The target is a DUF2513 domain-containing protein from Hyphomicrobiales.

Target sequence: MDLIRELMLKLEAIPLRAGGIFHLEPEDSEISVPGYDADAIAYHLSLINDAGLIDDGGIRPMVGIGFRGFTWEGHDFIDSVRDPEIWKRTSVAVKEVGGFTLDLVKSLAKGFIKKQIEQHTGVQLDL

Starting binder: SYYAELLYMIFNFPFNPNFLKDILKFLEDHKDKLSEDDLEQVIEALERKIRKEEKKKGKDSKDAKELKEVKDKVKDILEEKRKRRSQ

Nothing here rests on measured binding; every structure and outcome is a prediction.

The modeled complex suggests that R48Y+K52G, against the starting design as reference, loosens binding. In helix 3 of the binder, R48 forms salt bridges with target D28 and E30, K52 does so with E25 and D28, and each hydrogen-bonds to the target's H23 backbone. Tyrosine still packs on target F22 and hydrogen-bonds to D28, while glycine makes no lasting contact. Losing positive charge beside this acidic loop is the likely cost.

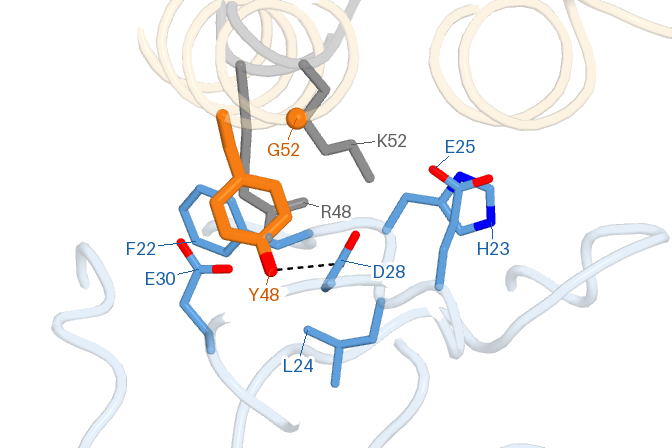
R48Y+K52G near target F22, E25, D28 and E30, with old side chains gray, new ones orange and target residues blue. The close-ups each come from a single predicted structure, whose polar contacts are dashed; the text goes by what most predictions agree on, which may be fewer bonds.

With Q41R+E44K, the binder is predicted to hold the target far less firmly. Both original helix 3 residues only graze the target, Q41 at A18 to G20 and E44 at R17. The variant has no reliable pose, but added positive charge near target R17 could be repulsive.

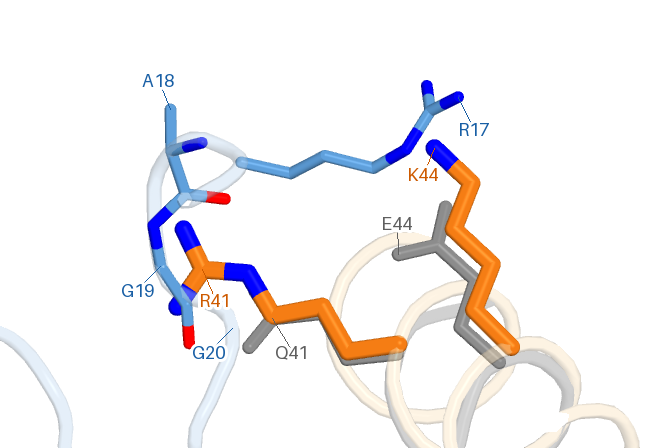
Q41R+E44K laid onto the earlier pose, near target R17 to G20.

Next is L7D+F11L; binding drops sharply, per the model. In helix 1, both original residues pack against target I21 and I59, and F11 also meets H23. No placement is trustworthy afterward. Burying aspartate against isoleucines is probably costly, though the leucine may contribute.

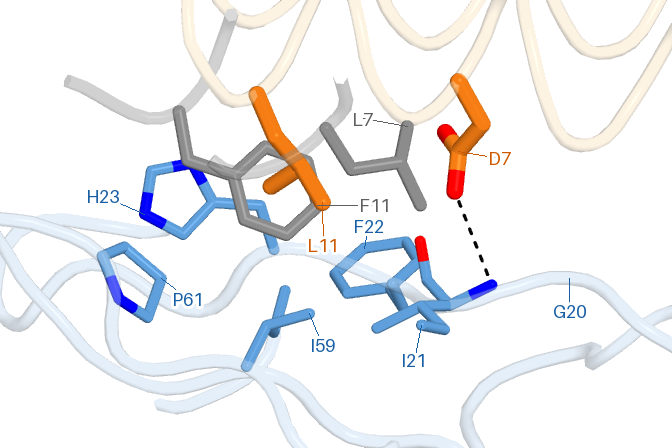
L7D+F11L near target I21, H23 and I59.

Modeling suggests that F11L+R48E greatly weakens binding, leaving the pose uncertain. Glutamate would face the target's D28 and E30 with like charge, where arginine complements them. F11L again has a partner, so its own effect is unknown.

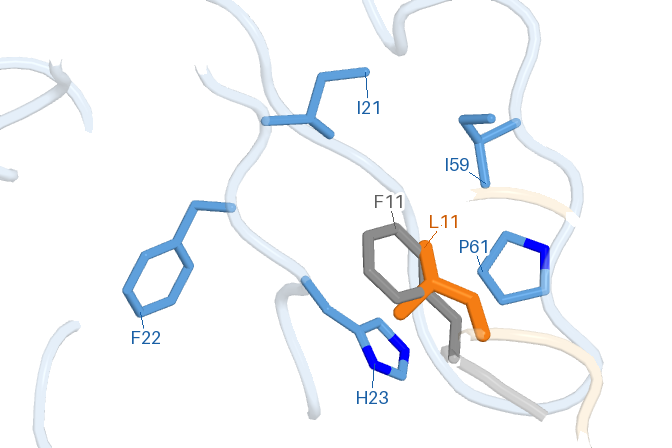
F11L near target I21, H23 and I59.

With E44Y+K52N, the predicted hold is much weaker, and no dependable complex emerges. Neutral asparagine cannot replace the salt bridges from K52 to target E25 and D28, and tyrosine removes a negative charge near target R17. Either could matter.

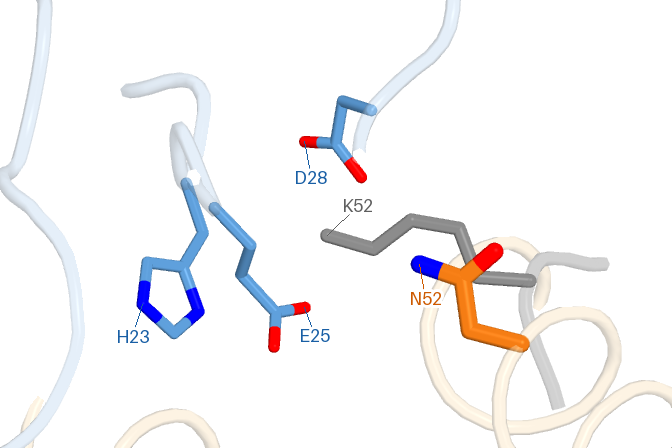
K52N near target H23, E25 and D28.

Under A4M, modeled binding holds about steady. Alanine in helix 1 just brushes target I59, whereas methionine packs against I21, G58 and I59. Extra contact need not bring a gain, and the starting design remains the reference.

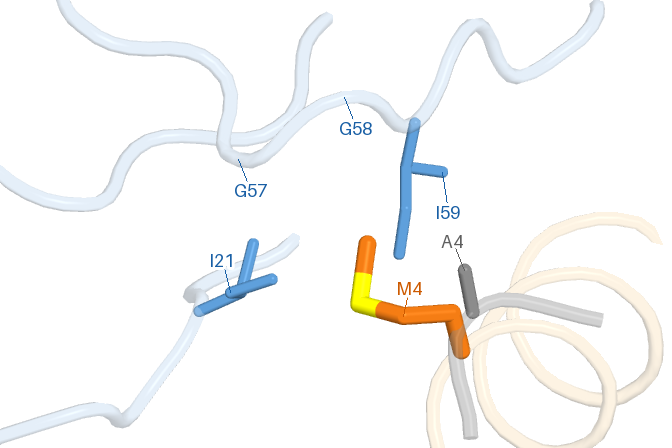
A4M near target I21, G58 and I59.

The model suggests that F11A+D37L tightens binding. Alanine keeps the contact with target H23 but gives up I21 and I59, and binder L7 also eases off those isoleucines. Meanwhile binder Y3 settles against target G20 and hydrogen-bonds to the I21 backbone. In helix 3, L37 lightly touches target R17, where aspartate had no stable contact. Removing the ring may let helix 1 seat differently, but neither change can be credited alone. This variant becomes the reference.

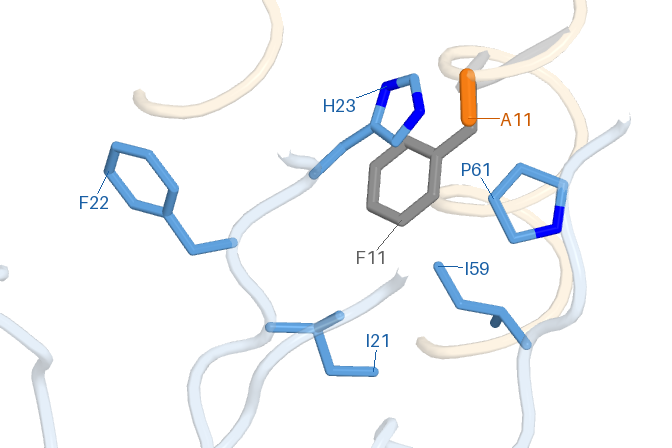
F11A near target I21, H23 and I59.

With F15E+R48K, the binder is expected to grip far less firmly, and its position is unresolved. F15, in helix 1, lies against target M62 and V63, a nonpolar surface ill suited to glutamate. Lysine keeps the charge at 48 but may not reproduce arginine's spread of hydrogen bonds.

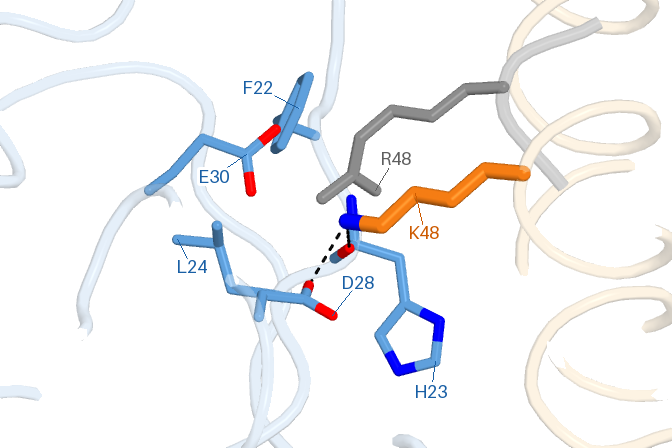
R48K near target F22, H23, D28 and E30.

Next is R48Y alone; binding falls, per the model. Tyrosine packs on target F22 and hydrogen-bonds to D28 and E30, but the salt bridges and the bond to the H23 backbone disappear. Binder Y3 also leaves target G20. This isolated change suggests that neutral hydrogen bonds are a poor substitute for charge pairing here.

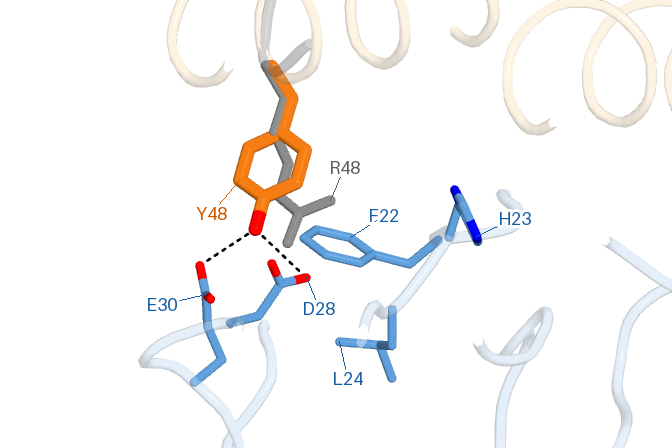
R48Y near target F22, H23, D28 and E30.

The modeled complex indicates that F15V+E44Q loosens binding considerably. Valine reaches target M62 but no longer V63. In this reference, E44 packs against target R17 and forms a salt bridge with it, whereas glutamine hardly touches it. Binder K49 also loses its hydrogen bond to target H23. Lost nonpolar coverage and lost charge pairing may both contribute.

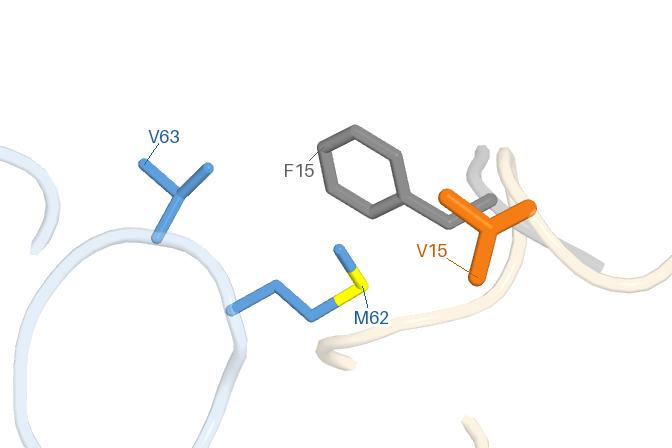
F15V near target M62 and V63.

With L7I+K75E, the predicted hold is firmer. Leucine only skims target I21 and I59, while isoleucine, branched nearer the backbone, packs against I21. Position 75, in helix 4, has no persistent target contact either way. Better fit at 7 is the more visible explanation, though an indirect effect of the charge reversal remains possible. Both changes enter the reference.

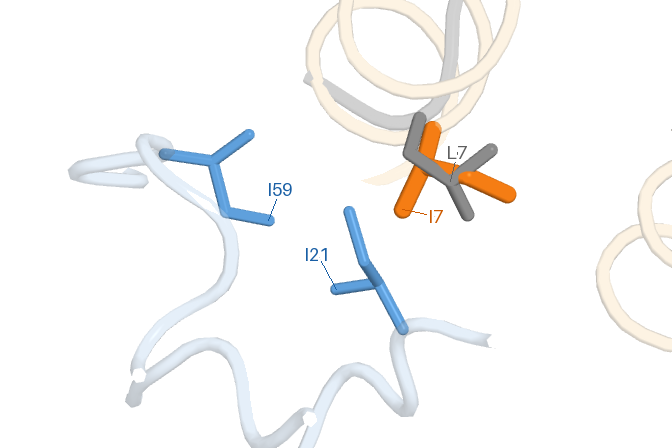
L7I near target I21 and I59.

Under I7L+L37I, modeled binding declines. Returning to leucine reduces the packing on target I21 to a glancing touch. At 37, leucine brushes target R17 and A18, and isoleucine only R17. This supports a preference for isoleucine at 7 without isolating it, and the reference stands.

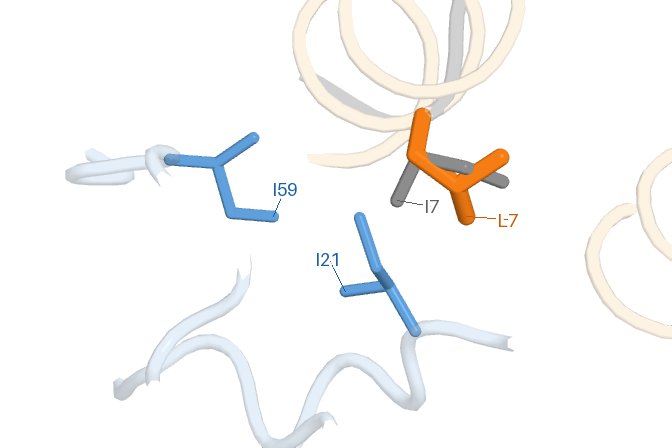
I7L near target I21 and I59.

Modeling suggests that R48F+K52R weakens binding greatly, with no credible pose. Phenylalanine might pack on target F22, but it cannot pair with D28 or E30. Arginine preserves the charge at 52, making position 48 the likelier cause.

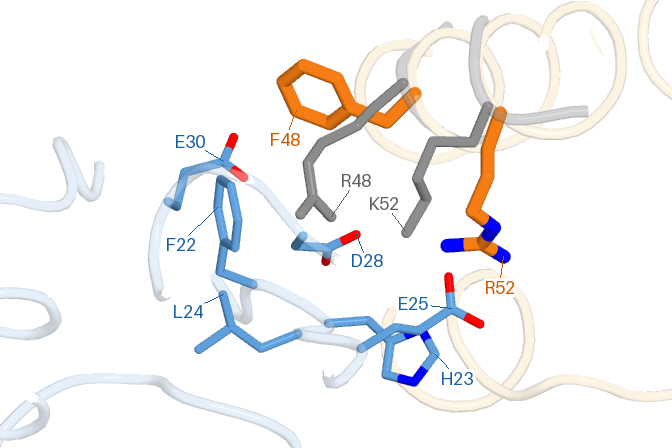
R48F+K52R laid onto the earlier pose, near target F22, E25, D28 and E30.

With I7V+K52I, the binder is predicted to hold far less firmly and cannot be placed reliably. Valine shortens the side chain that reaches target I21. Isoleucine at 52 puts a nonpolar group where lysine pairs with target E25 and D28, plausibly the larger loss.

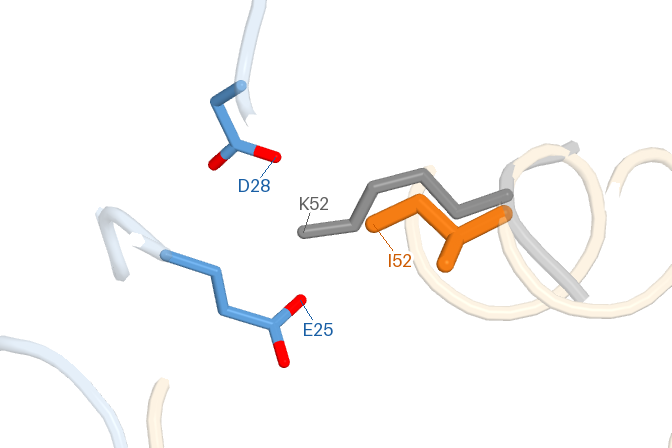
K52I laid onto the earlier pose, near target E25 and D28.

Next is N12D+K49R; binding drops steeply, per the model, and the pose is in doubt. N12, in helix 1, packs on target M62 and hydrogen-bonds to its backbone. K49, in helix 3, hydrogen-bonds to target H23 and pairs with E25. Aspartate lacks asparagine's side-chain hydrogen donor, and arginine is bulkier than lysine, so either seemingly mild change could disturb the fit.

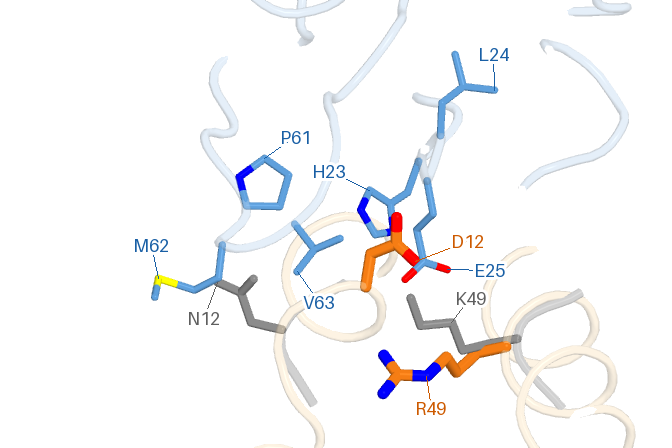
N12D+K49R laid onto the earlier pose, near target H23, E25 and M62.

The modeled complex suggests that Q41N tightens binding. Glutamine rests against target R17, whereas asparagine hydrogen-bonds to R17 and to the A18 backbone. The shorter side chain apparently positions the same amide better for this loop. The change is kept.

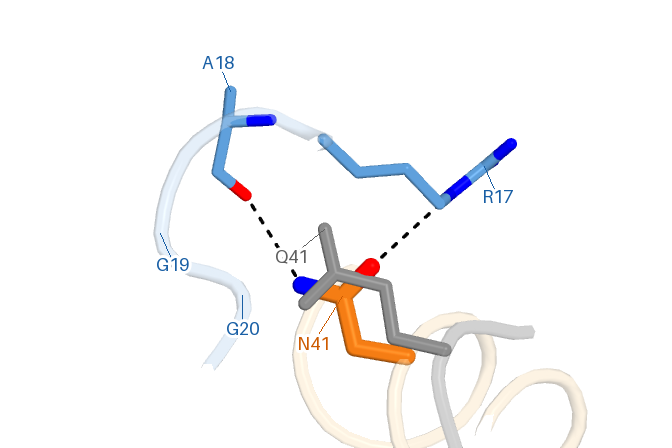
Q41N near target R17 and A18.

This last variant is the best overall. It carries L7I+F11A+D37L+Q41N+K75E and is predicted to bind far better than the starting design, with a confidently modeled interface.

Final binder: SYYAELIYMIANFPFNPNFLKDILKFLEDHKDKLSELDLENVIEALERKIRKEEKKKGKDSKDAKELKEVKDKVEDILEEKRKRRSQ

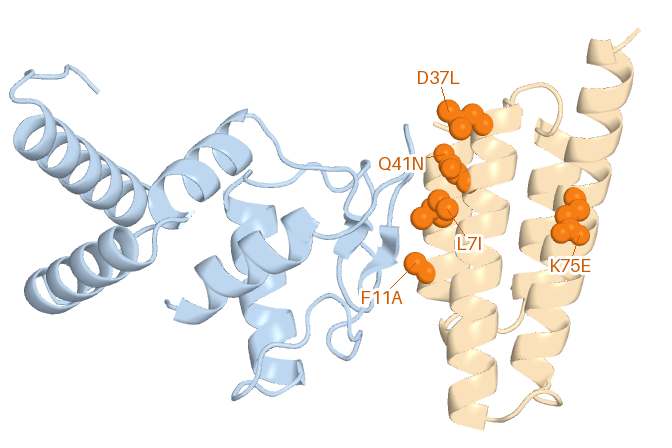
The whole final complex, with the target pale blue, the binder pale orange and side chains that differ from the start as orange spheres.

The predictions favor a binder whose helix 3 answers the target's charges. Arginine at 48 packs on target F22 and pairs with D28 and E30, while lysines at 49 and 52 meet E25, with K52 also reaching D28. Near target R17, they favor glutamate at 44 and the short amide of asparagine at 41.

Helix 1 supplies mostly nonpolar fit. Binder Y3 and I7 lie against target I21, Y8 against I59 to P61, and F15 against M62 and V63. A small alanine suffices at 11 beside target H23, and asparagine at 12 bonds to the target's M62 backbone.

The predictions discourage replacing R48, removing the charge at 52, adding positive charge near target R17, putting acids at 7, 12 or 15, and shrinking F15. Of these warnings, only R48Y is tested alone; the rest are inferred from paired changes.